Target: ASCH domain-containing protein, from Armatimonadota: MAKKTWAQKMESGGDPEIETAAKDFSWVKAGTRILILNPRIVRDRVAKLGVGEFKTPAELREEWAGEYGADMTCPLTVGIFLRIVSEAAWDEHLAGAPLDSVTPFWRVVDPKSPLAKKLRCGQEFLAEMRAREAA

Starting nanobody, numbered sequentially along the chain, as is the target: QVQLQESGGGLVQAGGSLRLSCAASGNTSGLTLMGWYRQAPGKEREFVAAILRHGITDYADSVKGRFTISRDNAKNTVYLQMNSLKPEDTAVYYCASMVSGYWGQGTQVTVSS

Predicted starting complex, target first:
């Protein structure tokens, strides 16, 4: 079967859920109430970051947990969703969209992060955009 | 509580295929992110693939294009189709409920050259 495009993956997922950790896992203690979002909510939240406004995924996860009444936001799924958001935005750019019209994923993805190494835009693009906006 | 039971492992020649299954039983209402990890002798357990309840998937680079994760939510079962197997894919494969923290016991996959 053909693999889903990044745009198709963006439309996947269900309503936000809160799942309770049943056992200690590498990043969570048993009993923690963990928020699971979807790519569209992540996209919409990243889109609100203005020029020069940088936030880490950890900062965003903390904000989102508070917003939804959870103890934390799942870092595993946020990583998956940020990649989808970033790659979908990159596809729009490659198709001709100006950078100021796509979701500004460079404001969340640190050029030195593990996620940055997976993105087709490359680490140098992320560093350049962030430096441009910080100036 | 949830129990995860893997099946489908075995011995296969390089270039061959295997399909792993992971059946979940118990309170399965919260299995939002399911996945497979593997651990080769002397190495750390490593991520292989993950799938969300609604079909979003993620793969380790080393298996992308060769492995396909899928799930049947009605059967509470997750599958890993492994094609074009290589000796370096030899490992114990573990099913996990990646948010709630349940693990299966593992199934051995051995790929001979």
């Amino acid at each position: 079967m053909a693999k889903k495009t990044w745009a198709q993956k963006m439309e996947s997922g269900g309503d936000p859920e809160i799942e309770t950790a049943a056992k200690d896992f590498s990043w969570v203690k048993a009993g923690t109430r963990i928020l699971i979002l979807n790519p569209r909510i992540v996209r919409d939240r990243v889109a609100k970051l203005g020029v020069g406004e940088f936030k880490t995924p950890a900062e965003l996860r903390e904000e989102w947990a508070g917003e939804y009444g959870a103890d934390m936001t799942c870092p595993l799924t946020v990583g998956i969703f940020l990649r989808i958001v970033s790659e979908a935005a990159w596809d729009e750019h490659l198709a001709g969209a100006p950078l100021d019209s796509v979701t500004p994923f460079w404001r969340v993805v640190d050029p030195k992060s593990p996620l940055a190494k997976k993105l087709r835009c490359g680490q140098e693009f992320l560093a350049e955009m962030r430096a441009r906006e910080a100036a | 509580q949830v129990q995860l039971q893997e099946s489908g492992g075995g011995l296969v020649q390089a270039g061959g295929s295997l399909r792993l299954s992971c059946a979940a039983s118990g309170n399965t209402s919260g299995l939002t992110l399911m996945g497979w990890y593997r651990q080769a002798p002397g190495k750390e357990r490593e991520f292989v693939a993950a799938i969300l309840r609604h079909g979003i998937t993620d793969y380790a680079d080393s298996v992308k294009g060769r492995f396909t994760i899928s799930r049947d939510n009605a059967k509470n079962t997750v599958y890993l189709q492994m094609n074009s197997l290589k000796p370096e894919d030899t490992a114990v494969y573990y099913c996990a409920s990646m948010v709630s923290g349940y693990w299966g016991q593992g199934t051995q996959v051995t790929v001979s050259s």

Every structure, gain, loss and tie below is a computational estimate; nothing here has been measured.

## Round 1: G30N/M98Q

Two edits go in together. G30, in CDR1, makes only slight contact with the target's E19. M98, in CDR3, rests its side chain against the target's L76.

The G30N/M98Q variant is predicted to engage the target less strongly than the baseline does, so the starting design stays.

N30 now sits against E19, and Q98 reaches F25 as well as L76. Nearby, T32 loses its backbone H-bond to E19. That loss may matter, as may putting a polar side chain at 98 against greasy L76, but the two edits can't be told apart here.

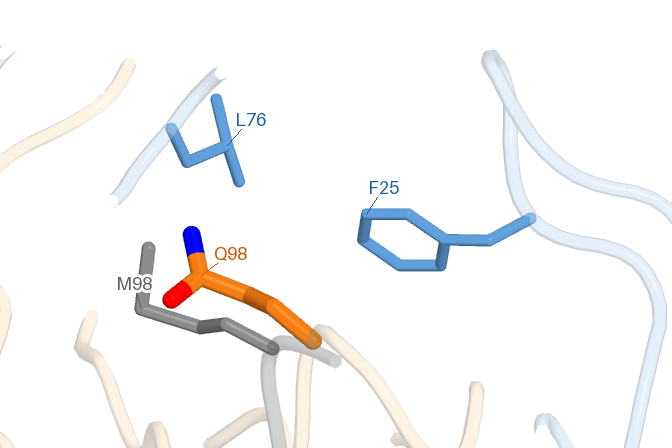
Close-up of M98Q beside the target's F25 and L76, with the old side chain in gray, the new one in orange and the target's residues in blue. The close-ups each come from a single predicted structure, whose polar contacts are dashed; the description keeps to bonds found in a majority of the models.

## Round 2: G55P

G55 lies in CDR2, next to residues that touch the target, but has no steady contact of its own.

Under the G55P variant, interaction with the target is predicted to be favoured. The edit is carried forward, and the baseline now has P55.

P55 makes only faint contact with the target's K4 and S12, too little to explain the gain. Proline is more rigid than glycine, so a steadier loop is one possible reason, though the contacts can't confirm it.

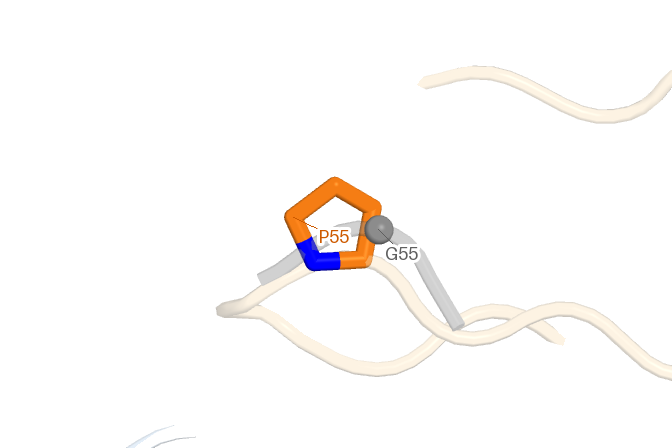
Close-up of G55P, where no target residue is close enough to be drawn.

## Round 3: T32P

T32, in CDR1, holds the target's E19 twice, with an H-bond from its backbone and another from its side chain. It also lies against I36.

The interaction made by the T32P variant is computed to lose strength against the baseline, which is kept.

P32 still touches E17, E19 and I36, but both H-bonds are gone. The backbone H-bond from its neighbour L31 to E19 goes too, while L52 picks up contact with T77. The likely reason is simple: proline has neither the hydroxyl nor the backbone N-H of threonine, so it fills the space without replacing the polar contacts.

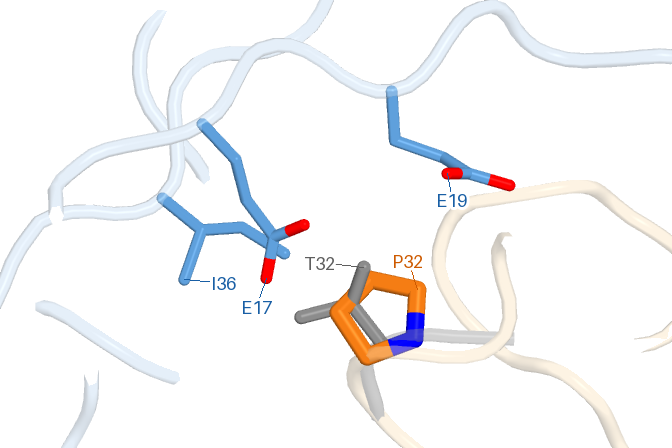
Close-up of T32P with the target's E17, E19 and I36.

## Round 4: L33T/Y102E

L33, in CDR1, sits against the target's L76 and T77. Y102, in CDR3, lays its ring against A22 and K23. Both change at once.

Should L33T/Y102E be made, recognition of the target is expected to deteriorate badly. The baseline stands.

The model finds no reliable placement for this variant, so there are no new contacts to read. Threonine is smaller and more polar than leucine, and glutamate has no aromatic ring. Either change could plausibly do the harm, and this round can't say which does.

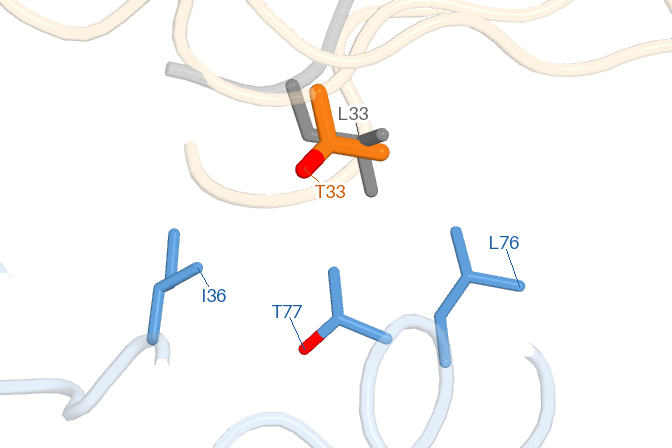
Close-up of L33T with the target's I36, L76 and T77.

## Round 5: L52I/G101S

L52, in CDR2, presses on the target's F81. G101, in CDR3, only grazes K23 and F25.

Entry L52I/G101S — predicted effect: strongly unfavorable for binding. Neither edit is kept.

The edited positions look almost unchanged: I52 still meets F81, and S101 still grazes K23 and F25. The differences lie around them. S100 loses its H-bond to E19, I56 its contact with G13, and Y102 its contact with K23, while T32 gains an H-bond to E17 and W103 settles on F25. The lost contacts may contribute, but they don't show why such mild edits cost so much, or which one is responsible.

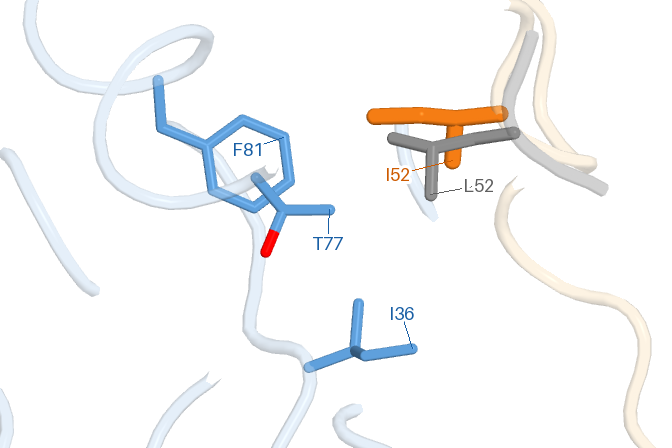
Close-up of L52I with the target's I36, T77 and F81.

## Round 6: I56L/S100T

I56, in CDR2, sits among the target's S12, G13, P39 and F81. S100, in CDR3, has an H-bond to E19 and pairs backbone to backbone with A22 and K23.

With I56L/S100T in place, the binder plausibly binds the target worse, by prediction. The baseline is unchanged.

L56 trades G13 for K9 and I84. T100 touches E19 but no longer has the H-bond, and keeps its backbone pairing only with A22. L31 also loses its backbone H-bond to E19. Weaker polar contact with E19 is a plausible cause, though the two edits remain entangled.

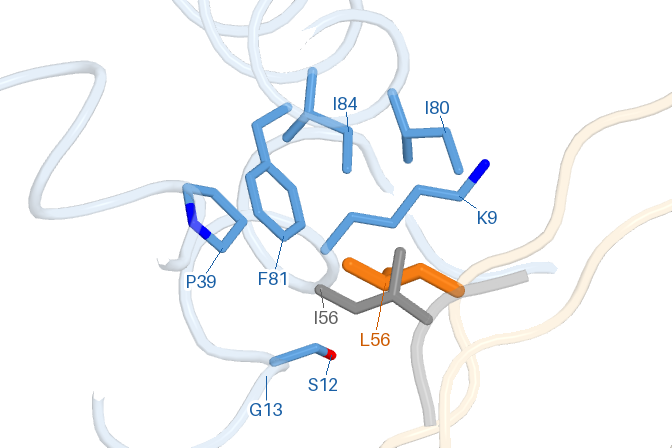
Close-up of I56L with the target's K9, S12, G13, P39, I80, F81 and I84.

## Round 7: L33K

L33 comes up again, this time alone. It still rests on the target's L76 and T77 from CDR1.

The L33K variant is predicted to engage the target far less strongly than the baseline does, and the edit is dropped.

Again the model gives no placement worth trusting, so K33 has no contacts to describe. The probable reason is that lysine brings a charge to a spot where leucine offers a greasy surface to L76.

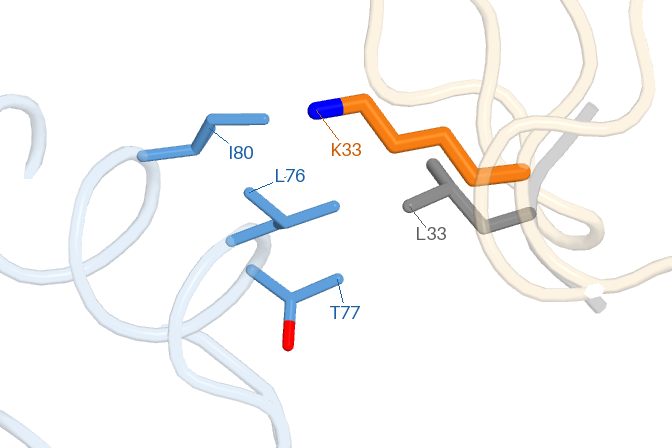
Close-up of L33K with the target's L76, T77 and I80.

## Round 8: G30L/G101D

Both glycines have been edited before, each alongside another residue. G30 has slight contact with the target's E19, and G101 has the same with K23 and F25.

Under the G30L/G101D variant, interaction with the target is predicted to be favoured. Both edits are carried forward, so the baseline now has L30, P55 and D101.

L30 lies against E19. D101 forms a salt bridge with K23, adds a backbone H-bond to it, and sits against F25. There is a price: L31 loses its backbone H-bond to E19, and S100 its backbone pairing with A22. The new attraction between D101 and positively charged K23 is the likelier source of the gain, but L30's share isn't isolated.

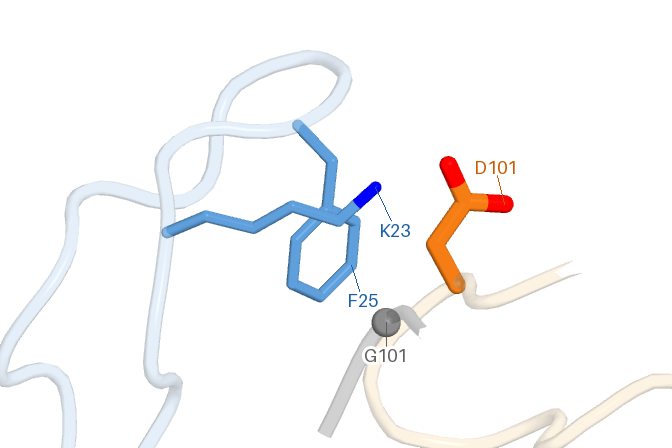
Close-up of G101D with the target's K23 and F25.

## Round 9: L30R

L30, in CDR1, now lies against the target's E19, with E17 also in the region.

The interaction made by the L30R variant is computed to lose a great deal of strength against the baseline, which remains in place.

R30 does form a salt bridge with E17, T32 gains an H-bond to E17, and D58 pairs with K118. In exchange, T32 loses its backbone H-bond to E19, H54 its contact with G14, and I56 its contact with G13. The new charge pair probably doesn't repay what is disturbed around it.

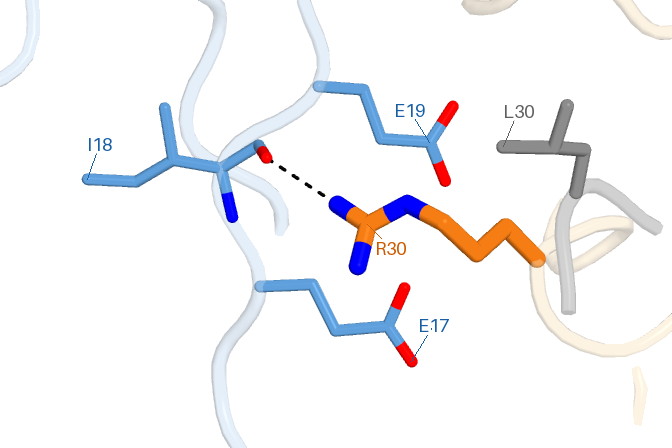
Close-up of L30R with the target's E17, I18 and E19, the old binder laid onto the new pose.

## Round 10: M98L

M98, in CDR3, still sits against the target's L76.

Should M98L be made, recognition of the target is expected to continue about unaltered. With no gain to bank, M98 stays in the baseline.

L98 touches L76 only lightly. Both side chains are hydrophobic, which probably explains why the swap costs so little even as the contact thins.

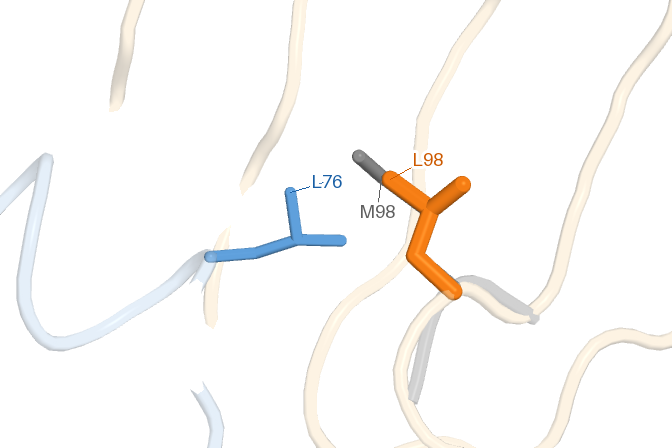
Close-up of M98L with the target's L76.

## Round 11: I56V/Y102F

I56, in CDR2, touches the target's S12, G13, P39 and F81. Y102, in CDR3, lies against K23.

Entry I56V/Y102F — predicted effect: about neutral for binding. The baseline is kept as it is.

V56 keeps S12 and F81 but gives up G13 and P39. F102 covers both A22 and K23. Elsewhere, L30 reaches A22, D61 forms a salt bridge with R83, and K64 comes near K9, a like charge. D101 loses its salt bridge with K23. Both edits keep the general character of the old side chain, greasy at 56 and aromatic at 102, which may be why the total holds, though one could be masking the other.

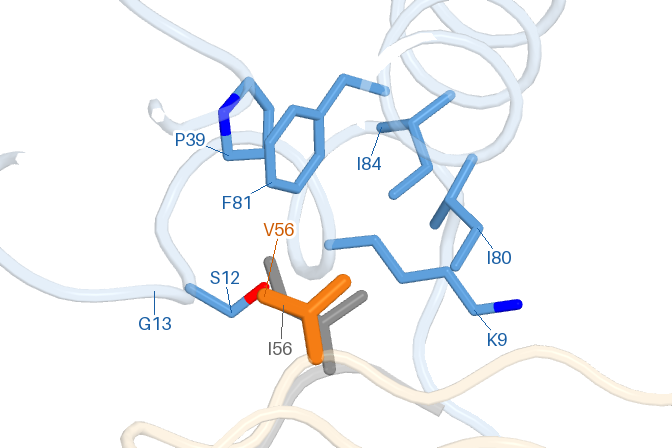
Close-up of I56V with the target's K9, S12, G13, P39, I80, F81 and I84.

## Round 12: Y102S

Y102 is now edited alone. In the baseline its ring lies against the target's K23.

With Y102S in place, the binder plausibly binds the target much worse, by prediction. Y102 stays.

The model can't place this variant reliably, so no new contacts can be read. Serine is small and has no ring, so the likely loss is the broad face that tyrosine offers K23.

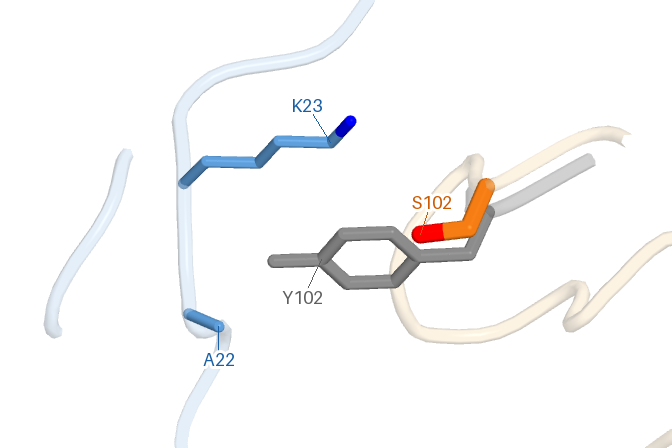
Close-up of Y102S with the target's A22 and K23.

## Round 13: S29R/Y102E

S29, in CDR1, barely meets the target's E19. Y102 still covers K23.

The S29R/Y102E variant is predicted to engage the target far less strongly than the baseline does. Neither edit goes forward.

R29 gains no more of E19 than serine had. E102 does form a salt bridge with K23, yet D101 loses its backbone H-bond to K23, T32 its backbone H-bond to E19, and S100 its H-bond to E19. A charge at 102 apparently doesn't make up for the missing ring, although S29R may share the blame.

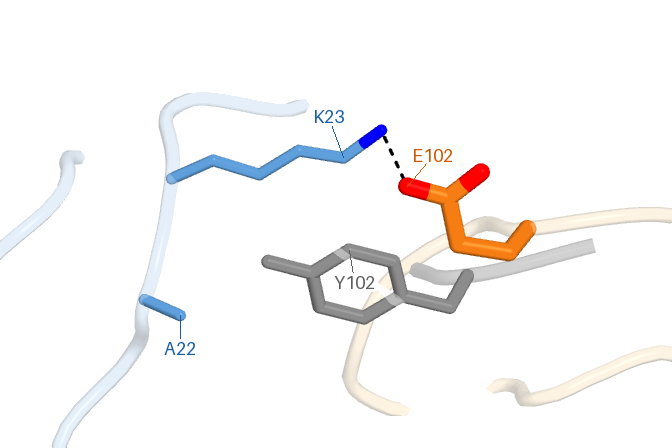
Close-up of Y102E with the target's A22 and K23.

## Round 14: L30K

L30 still lies against the target's E19.

Under the L30K variant, interaction with the target is predicted to be strongly disfavoured. L30 remains.

K30 scarcely meets E19. T32 gains an H-bond to E17, but V99 loses I36, S100 its H-bond to E19, and D101 its salt bridge with K23. Lysine's positive charge might be expected to suit acidic E19, but here it seems to give up leucine's contact without forming a charge pair.

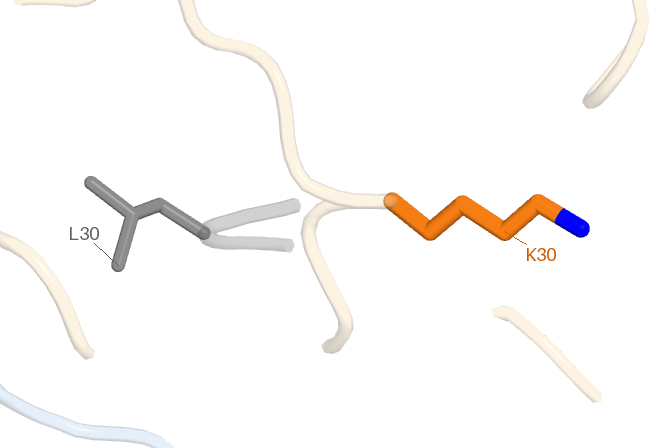
Close-up of L30K, the old binder laid onto the new pose, with no target residue close enough to be drawn.

## Round 15: D58G

D58, in CDR2, sits against the target's I80 and forms a salt bridge with R83.

The interaction made by the D58G variant is computed to lose a great deal of strength against the baseline, so D58 stays.

G58 only brushes I80. V99 also loses I36, and D101 its salt bridge with K23. Glycine has no side chain to pair with R83, and that missing charge is the likeliest direct cause.

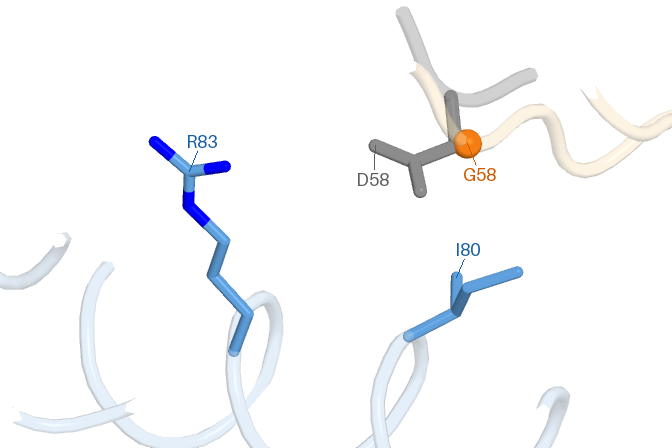
Close-up of D58G with the target's I80 and R83.

## Round 16: R53K

R53, in CDR2, forms a salt bridge with the target's E17.

Should R53K be made, recognition of the target is expected to continue about unaltered. The edit isn't adopted.

K53 keeps the salt bridge with E17, and T32 now lies against E19. Both side chains carry a positive charge, which probably accounts for the tie.

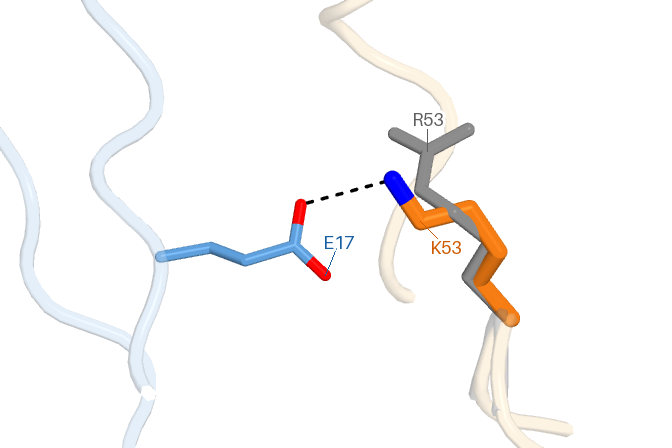
Close-up of R53K with the target's E17.

## What this target wants from a binder

The best design by prediction is the baseline from round 8, the start plus G30L, G55P and G101D: QVQLQESGGGLVQAGGSLRLSCAASGNTSLLTLMGWYRQAPGKEREFVAAILRHPITDYADSVKGRFTISRDNAKNTVYLQMNSLKPEDTAVYYCASMVSDYWGQGTQVTVSS

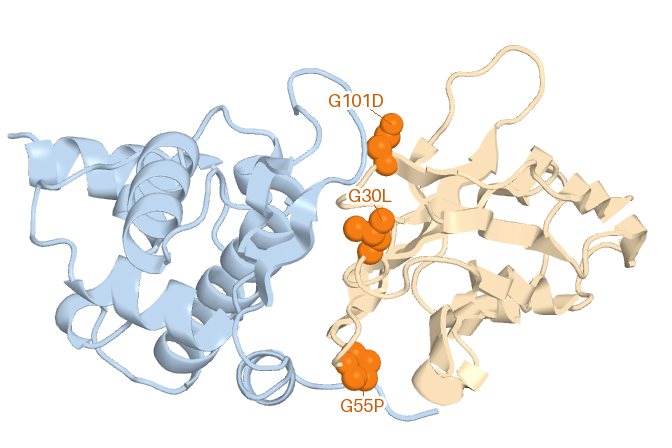
The whole final complex, with the target in pale blue, the binder in pale orange and the side chains that differ from the start as orange spheres.

The predictions favor a greasy side chain at 33, facing L76 and T77: lysine alone fails badly there. Position 98, also against L76, accepts methionine or leucine. Position 102 seems to need an aromatic ring over K23, since serine alone is far worse and phenylalanine is tolerated alongside I56V.

Charge helps where it has a clear partner. D58 faces R83 and shouldn't become glycine, while a positive charge at 53 suits E17 as either arginine or lysine. D101 probably helps by pairing with K23, though it arrived together with L30. T32 is best left able to form H-bonds to E19, which proline can't do.

At 30, the predictions favor leucine over arginine or lysine, even with acidic residues close by. Proline at 55 helps for reasons the contacts don't show. The evidence at 52, 56 and 100 comes only from paired edits, so the cautious course is to leave them alone. The main thing to avoid is buying one new charge pair at the expense of the contacts around it.